Mutations in a minibinder against an Actinomycetes zinc/cadmium-binding protein

The target was a zinc/cadmium-binding protein from Actinomycetes, possibly a single domain of it: MTTRRPLRAAAAAFFAAALALGMTACSNDDGGKEETTAPETSAPATEETTEATDGNGGDKAEATLADWEGTWVSLDAISKKDSMKPHAEEAAKEHGETYEEIMEEVGETLETDFAGFVVDAERINFFDGLDDADATKAADGGEYKFTEVKVGKHDDHEFSWFIFEGGEGAKYKYVALMELHGEESLAHFHMRYGDDLDAVVNPDNDHWFPTFVNPKEGTDEQLAEVIFHHDH

The starting design was a helical minibinder of 75 residues: SEERREEIRKSLWAFAREFRKKRHSLSDEEKRRNFEDFIRENGFTLEEVREIAEEYGPKSRFLGEIRRYFFLKQQ

The two are predicted to dock like this:
């Protein structure tokens, strides 16, 4: 499902043209190193197709929250589940590190102040625990509106941050979303958040990539592979 | 010794953690000086630290960054 379709039933075919850019968490080899984690993520698929103006997205890549509609949980929260502990210990052994060291390394990449969020056409609402991954419980957030695309860079690859600005009372002033990308193992996307846009999209911050998945997808083995052996 | 190698690995890992937090706020000269201070203050030798970085760096995210920055050519 990597036709860059962030969603299959997306009535937003045009948005798909704008969103088909993410892509590639083209994980390098296993080395566990910070390979060019975004070797293709920001490749605007629209440009490779030589479509006029990148398909039908108009003059600029645009997006709406509907393109990310759903409930999403952080790999940070998942990494701390009891069911993940044996996988973390196995990774630590393979790396010659302690469990605490592996978890610190994972946290540097994935850590967020929340366990996940619910997105609908107008709002992003955050929740603090995996048990709260329920649309009726995710009330802490706000209305968010697409404002612009910022180009990000990681190693030699460009990618897009789709910027959403929160309205009055929103929990975070900015939320930056990458396109959903699917790999042979697990579909996911990255996001950042904060109250200072320059900090959120700072190209010098090349280690913080909070990562989110559908809570109803992924076996423990698939999740552990992305968490402990993959470094998008 | 094995015990000394583990001491070096753990110390280097902790250095790498702080290095990652600060690398964009420090000049290359400051990074080098911090690394040299780390080695001297712990009584390590550069060669001992290199051996550990080469052994664990290919798999460790933190030690791998140290290996790439300080030991893979010019840095």
């Amino acid at each position: 499902m990597t036709t860059r379709r962030p969603l299959r039933a997306a009535a937003a075919a045009f948005f798909a043209a704008a969103l088909a850019l993410g892509m590639t968490a083209c994980s390098n080899d296993d080395g566990g190193k910070e390979e060019t984690t975004a070797p293709e993520t920001s490749a605007p698929a629209t440009e490779e197709t030589t479509e006029a103006t990148d398909g039908n997205g108009g003059d600029k890549a645009e997006a709406t929250l509907a393109d990310w509609e759903g409930t999403w949980v952080s790999l940070d929260a998942i990494s701390k589940k009891d069911s993940m502990k044996p996988h973390a210990e196995e990774a630590a052994k393979e790396h010659g590190e302690t469990y605490e060291e592996i978890m610190e390394e994972v946290g540097e990449t994935l850590e967020t102040d929340f366990a996940g969020f619910v997105v609908d056409a107008e709002r992003i609402n955050f929740f603090d625990g995996l048990d709260d991954a329920d649309a009726t419980k995710a009330a802490d957030g706000g209305e968010y509106k697409f404002t612009e695309v910022k180009v990000g860079k990681h190693d030699d690859h460009e990618f897009s941050w789709f910027i959403f600005e929160g309205g009055e009372g929103a929990k975070y002033k900015y939320v930056a979303l990458m396109e959903l990308h699917g790999e042979e193992s697990l579909a996911h996307f990255h996001m950042r958040y904060g109250d200072d846009l320059d900090a959120v999209v700072n190209p010098d911050n090349d280690h913080w990539f909070p990562t989110f998945v559908n809570p109803k997808e992924g076996t423990d083995e698939q999740l552990a592979e992305v968490i402990f052996h993959h470094d998008h | 010794s094995e015990e000394r190698r583990e001491e070096i690995r753990k110390s280097l890992w902790a250095f790498a953690r702080e290095f990652r937090k600060k690398r964009h706020s420090l000049s290359d000269e400051e990074k080098r000086r911090n690394f040299e201070d780390f080695i001297r203050e712990n009584g390590f030798t550069l060669e001992e630290v290199r051996e550990i970085a080469e052994e664990y760096g290919p798999k460790s995210r933190f030690l791998g960054e140290i290996r790439r920055y300080f030991f893979l050519k010019q840095q």

The site was strongly acidic. A largely helical stretch of the target presented Glu94, Glu97, Glu101, Glu104, Glu105 and Glu108, with His95 and Gly96 among them, and a separate loop contributed Asp204, Asp206 and His207. All structures and changes in binding described here came from computational prediction, not from laboratory measurement.

On the binder's first helix, Arg9 formed a salt bridge with target Glu101, Trp13 lay against Glu101 and Glu104 while hydrogen bonding to Glu105, and Arg17 rested on Glu104. Further along, binder Arg23 and His24 reached the target's Asp204 loop. The binder's Tyr56 and Lys59, on the third helix, met the target around His95, while its Ser60, Arg61 and Phe62 gathered around target Glu105. This design was the first baseline.

Take R61H+F62N first: it was predicted to hurt binding badly. At the start of the binder's fourth helix, Arg61 had hydrogen bonded to target Thr109 and to the backbone of Glu105 and Ile227, while Phe62 had covered target Glu105 and Glu108. The variant could not be placed reliably on the target. Histidine lacks arginine's reach and asparagine offers little nonpolar surface, so either mutation could have been responsible.

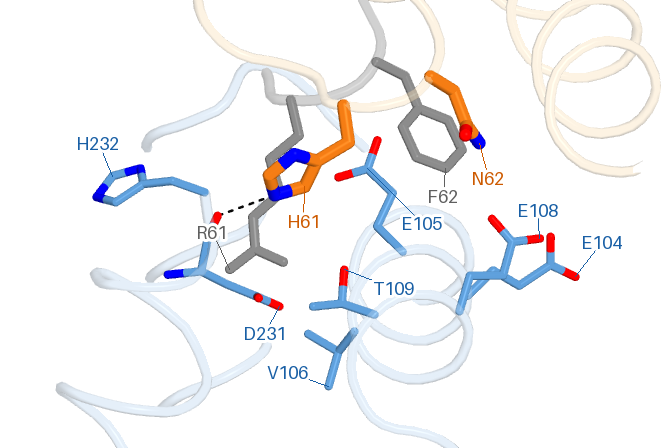
R61H+F62N near target Glu105, Glu108 and Thr109, with old side chains in gray, new ones in orange and target residues in blue. The close-ups each come from a single predicted structure, whose polar contacts are dashed; the description keeps to bonds found in a majority of the models.

R9S+K59T was evaluated next, and the prediction was strongly unfavorable. Binder Arg9 had paired with target Glu101, and binder Lys59 had lain along His95 and hydrogen bonded to the backbone of Glu94. No dependable binding mode remained. Shortening these long, positive side chains beside an acidic surface was a plausible cause, though their shares could not be separated.

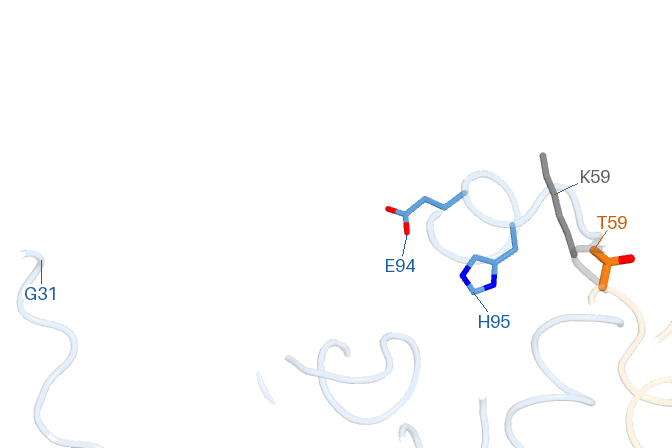
The K59T mutation beside target Glu94 and His95.

In this binder, P58W sharply reduced predicted binding. Pro58, in the third helix, had made no consistent contact with the target, and the variant had no well-defined pose, so the contacts did not explain the loss. The proline may have shaped the backbone leading into binder residues 59 to 62.

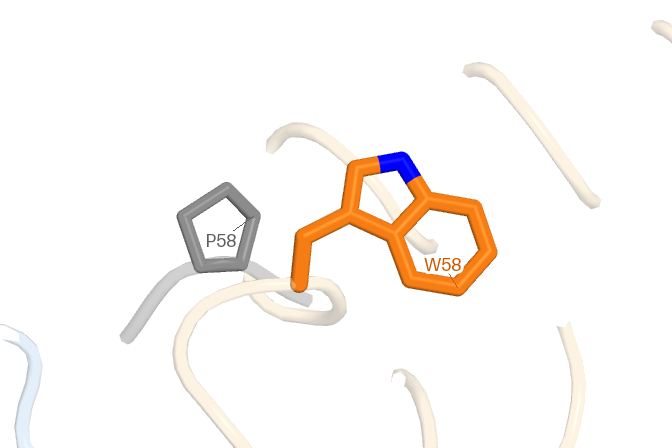
P58W laid onto the earlier design's pose, with no target residue close enough to draw.

With K59H, the binder was expected to bind far less tightly. This time Lys59 changed alone, and its hold on target Glu94 and His95 gave way to an uncertain placement. The backbone hydrogen bond to His95 should in principle have been open to histidine too, which suggested that lysine's length, flexibility or charge was what mattered.

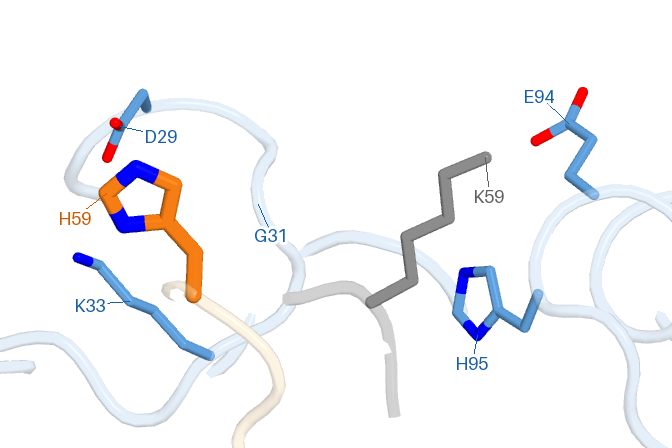
K59H laid onto the earlier pose, near target Glu94 and His95.

H24F appeared, in the prediction, to compromise binding severely. On the binder's first helix, His24 had rested against target Asp204 and hydrogen bonded to its backbone. With phenylalanine, no convincing complex emerged. That ring cannot make the hydrogen bond and was probably a poor partner for such a polar loop.

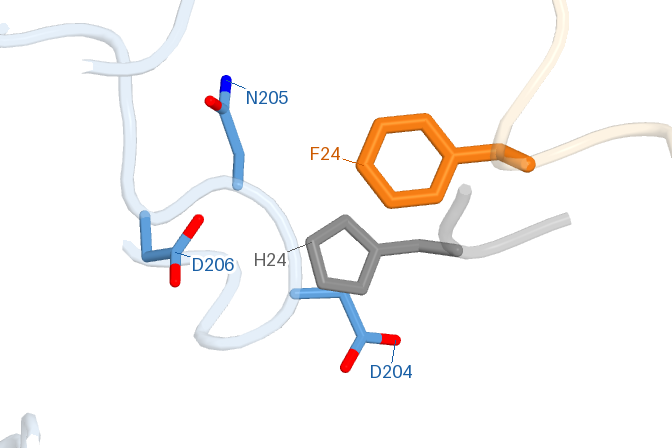
H24F beside target Asp204, Asn205 and Asp206.

Now consider W13R, which was computed to weaken binding greatly. Binder Trp13 had spread its ring over target Glu101 and Glu104 and donated a hydrogen bond to Glu105. Arginine might seem a natural partner for those glutamates, yet the variant found no settled position. Positive charge apparently could not stand in for a broad ring lying on their aliphatic stems.

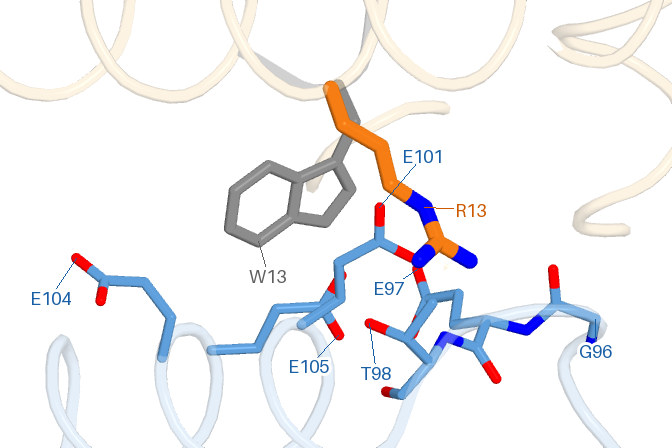
W13R laid onto the earlier pose, among target Glu97, Glu101, Glu104 and Glu105.

When W13D was evaluated, the computed verdict was strongly unfavorable. Aspartate removed the same ring and would have put a negative charge among target Glu101, Glu104 and Glu105. Lost packing and repulsion probably both contributed to the poorly defined complex.

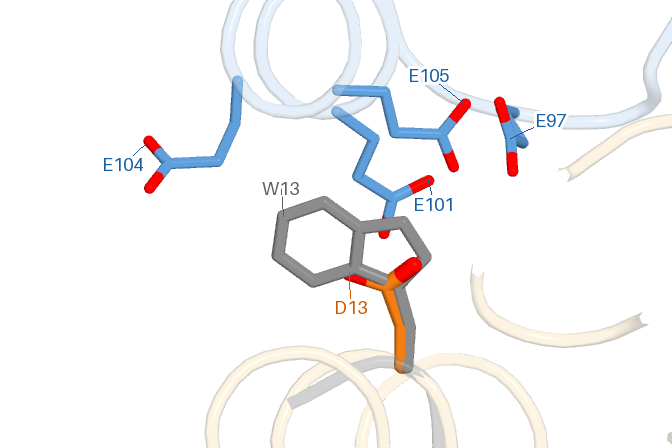
W13D overlaid on the earlier pose, with target Glu97, Glu101, Glu104 and Glu105.

In the same binder, W13Y reduced predicted binding, though less drastically than arginine or aspartate had. Keeping an aromatic ring may have preserved some ability to lie on target Glu101 and Glu104. The pose was too uncertain, however, to show this or to say how the hydroxyl was accommodated.

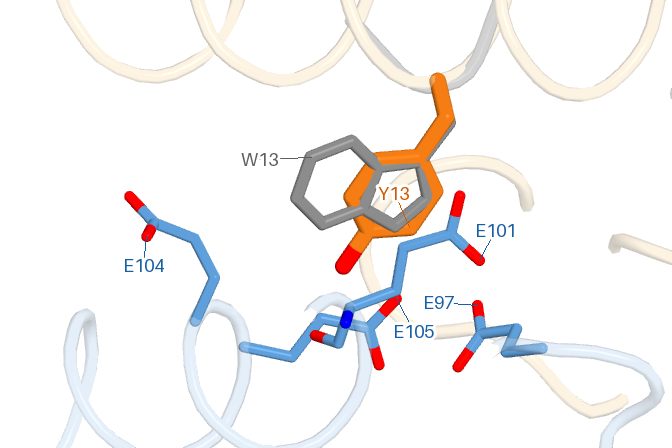
W13Y on the earlier pose, facing target Glu97, Glu101, Glu104 and Glu105.

With S60N, binding was expected to be much weaker. Ser60, in the loop between the binder's third and fourth helices, had hydrogen bonded to target Glu97 and Glu105. Asparagine can also donate hydrogen bonds, but the variant did not dock reliably. The space between those carboxylates probably suited a small hydroxyl better than a longer amide.

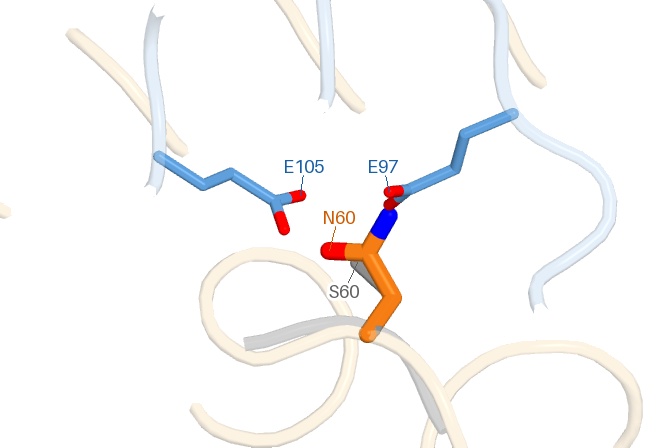
S60N laid onto the earlier pose, with target Glu97 and Glu105.

As modelled, R9E appeared to undermine binding severely. It turned the binder's salt-bridge partner for target Glu101 into a like charge, and no trustworthy pose remained. Repulsion was the simplest reading, and loss of the bridge would also fit the earlier variant containing R9S. The starting design was still the baseline.

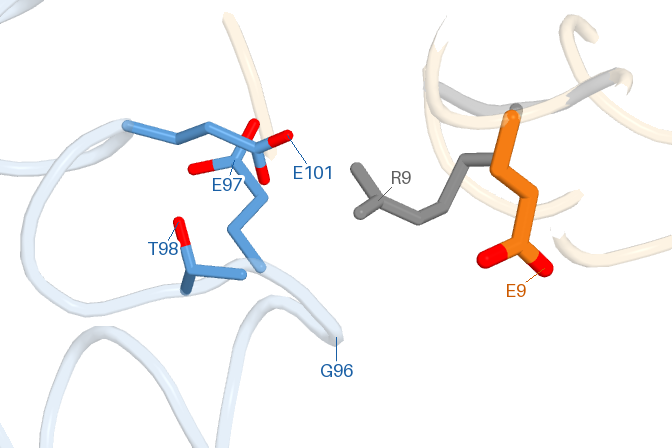
R9E laid onto the earlier pose, near target Gly96, Glu97 and Glu101.

Turn to H24K+F62Y, which was predicted to help binding. Binder Lys24 gave up histidine's hydrogen bond to the backbone of target Asp204, but stayed against that residue and formed a salt bridge with Asp206. Binder Tyr62 kept the ring contacts with target Glu105 and Glu108 and added a hydrogen bond to Glu108. Both changes made chemical sense beside carboxylates, but they came together and the pose shifted, so neither could be credited alone. The pair was carried forward as the new baseline.

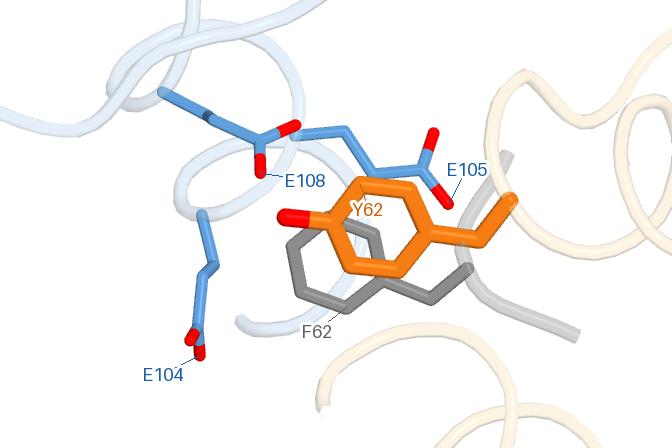
The F62Y mutation beside target Glu104, Glu105 and Glu108.

Y62L+R67Y was evaluated against that baseline, and the prediction was unfavorable. Binder Leu62 still touched target Glu105 but lost the tyrosine's packing and hydrogen bond with Glu108. Position 67, also on the fourth helix, made no lasting contact before or after. The binder moved, with its Trp13 switching its hydrogen bond from target Glu105 to Glu97 and its Arg17 settling against Glu108. The loss of the ring might explain the result, but so might the loss of a positive charge at 67. Neither mutation was kept.

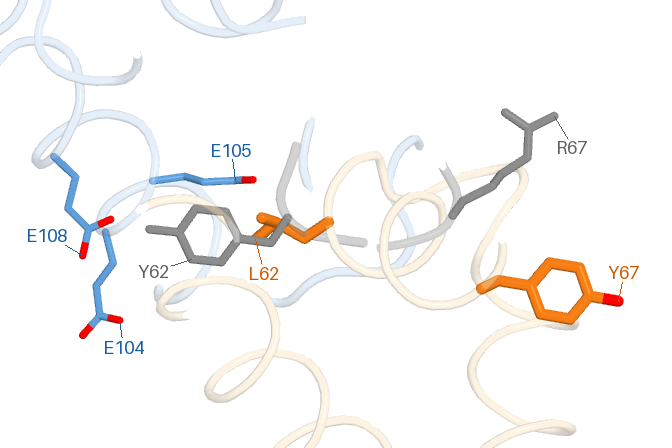
Y62L+R67Y, with target Glu104, Glu105 and Glu108.

In this background, L63F boosted predicted binding and joined the baseline. Leu63, on the binder's fourth helix, had made no regular contact, and phenylalanine only grazed target His95, Gly96 and Glu97. The pose shifted, however. Binder Trp13 traded its hydrogen bond to target Glu105 for packing and a hydrogen bond with Glu97. At target Glu108, binder Arg17 gained a salt bridge, while Arg20 lost one and Tyr62 lost its packing. The benefit may therefore have come from reseating the binder more than from the new ring's own contacts.

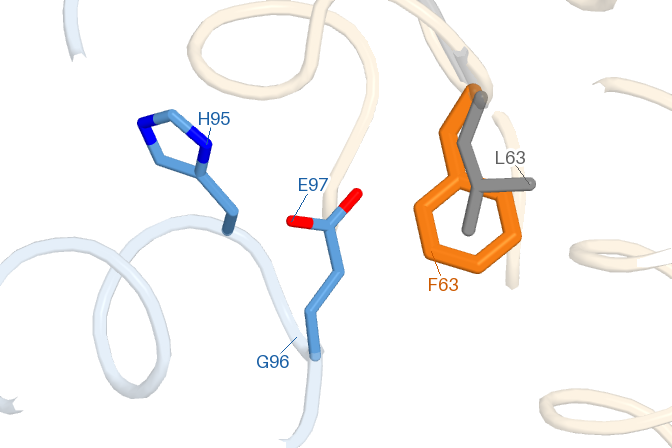
L63F with the old binder laid onto the new pose, near target His95, Gly96 and Glu97.

With K10E, the binder was expected to hold the target far less tightly. Lys10, on the first helix, had only brushed target Glu101, yet the glutamate variant could not be positioned with any certainty. Charges act beyond direct contact, so an acid at the rim was probably enough to repel this surface.

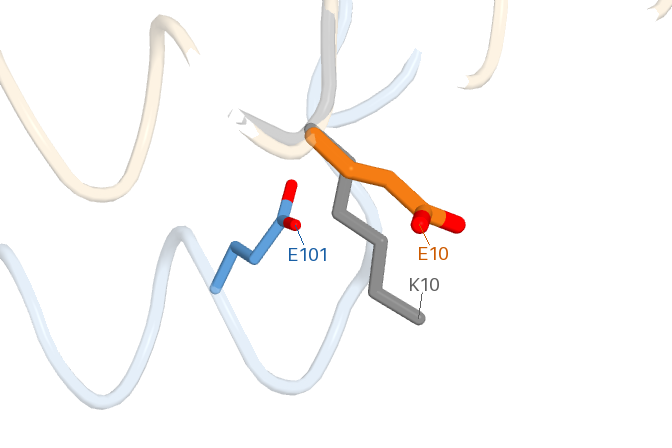
K10E laid onto the earlier pose, beside target Glu101.

By the calculation, R17N+R67N appeared to damage binding greatly. Binder Arg17 had lain against target Glu104 and formed salt bridges with Glu104 and Glu108, whereas binder Arg67 had no stable partner. The variant lacked a clear binding mode. Losing the Arg17 bridges was the more obvious suspect, but both mutations removed positive charge and neither was tested alone. The baseline stayed as it was.

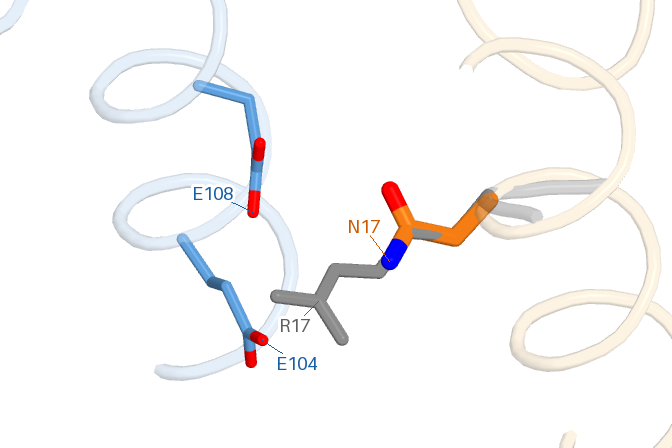
The R17N mutation laid onto the earlier pose, with target Glu104 and Glu108.

Then there was K31L, which was predicted to strengthen binding and was retained. Neither residue at this position on the binder's second helix engaged the target consistently. Elsewhere, binder Arg20 regained its salt bridge with target Glu108 as Arg17 and Lys21 lost theirs, and binder Arg23 lost its bridge to Asp206. These exchanges did not readily explain the gain. Leucine may have steadied the binder's own fold.

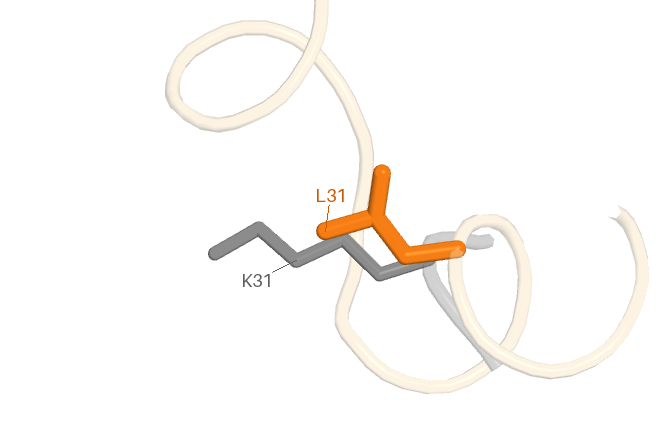
K31L, with no target residue near enough to be drawn.

W13F was evaluated on this baseline, and the computed call was favorable, so it was kept. Binder Phe13 lost tryptophan's hydrogen bond to target Glu97 but still lay against Glu97, Glu101 and Glu104. Meanwhile binder Arg20 gained packing and a hydrogen bond with target His207, and binder Ser60 picked up a hydrogen bond to Glu105. Alongside the arginine and aspartate results, this suggested that position 13 chiefly needed an aromatic face. Tyrosine's poorer showing might have reflected its hydroxyl, or its having been tried in the starting design, before the pose moved.

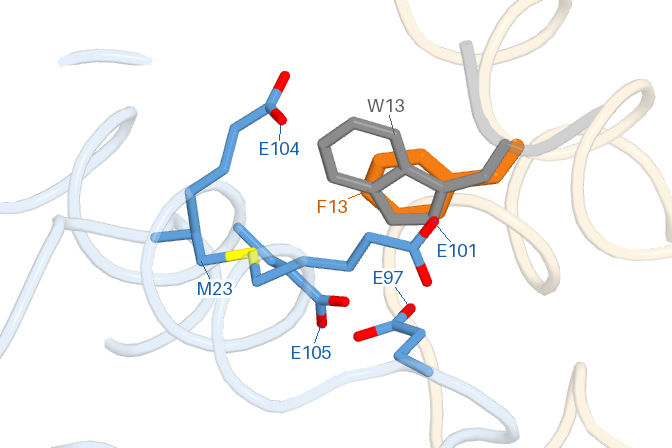
W13F among target Glu97, Glu101, Glu104 and Glu105.

The best design overall thus carried W13F+H24K+K31L+F62Y+L63F. It was predicted to bind far better than the start, with a confidently modelled interface, and its sequence was: SEERREEIRKSLFAFAREFRKKRKSLSDEELRRNFEDFIRENGFTLEEVREIAEEYGPKSRYFGEIRRYFFLKQQ

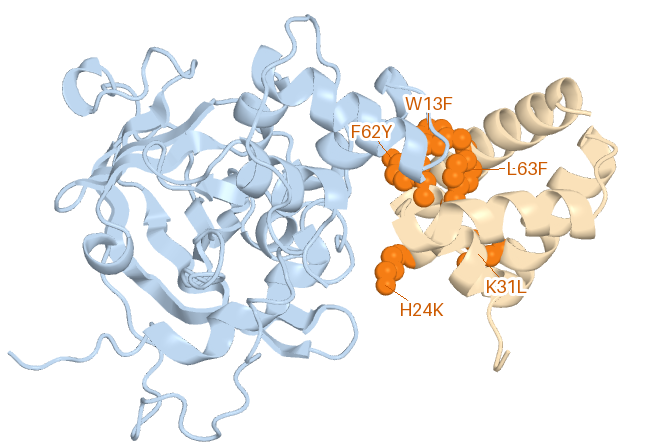
The whole final complex, with the target in pale blue, the binder in pale orange and the side chains that differ from the start as orange spheres.

Taken together, the predictions favored a binder that met this acidic site with long positive side chains and laid aromatic rings across its glutamates. On the binder's first helix, that meant Arg9 paired with target Glu101, Arg17 with Glu104, Arg20 with Glu108 and His207, and Lys24 with Asp206, along with phenylalanine at 13 over Glu97, Glu101 and Glu104. The rest of the interface rested on binder Tyr56 and Lys59 around target His95, a small hydroxyl at 60 between Glu97 and Glu105, Arg61 against Glu105, and tyrosine at 62 over Glu105 and Glu108. The choices of lysine at 24, arginine at 17 and 61, and tyrosine at 62 were tested only through paired mutations. Phenylalanine at 63 and leucine at 31 were also favored, despite little or no direct contact.

The predictions argued against acidic residues at binder positions 9, 10 and 13, against giving up the ring at 13 even for arginine, and against phenylalanine at 24. They also disfavored replacing Pro58, Lys59 or Ser60 with the bulkier or less far-reaching side chains tried there.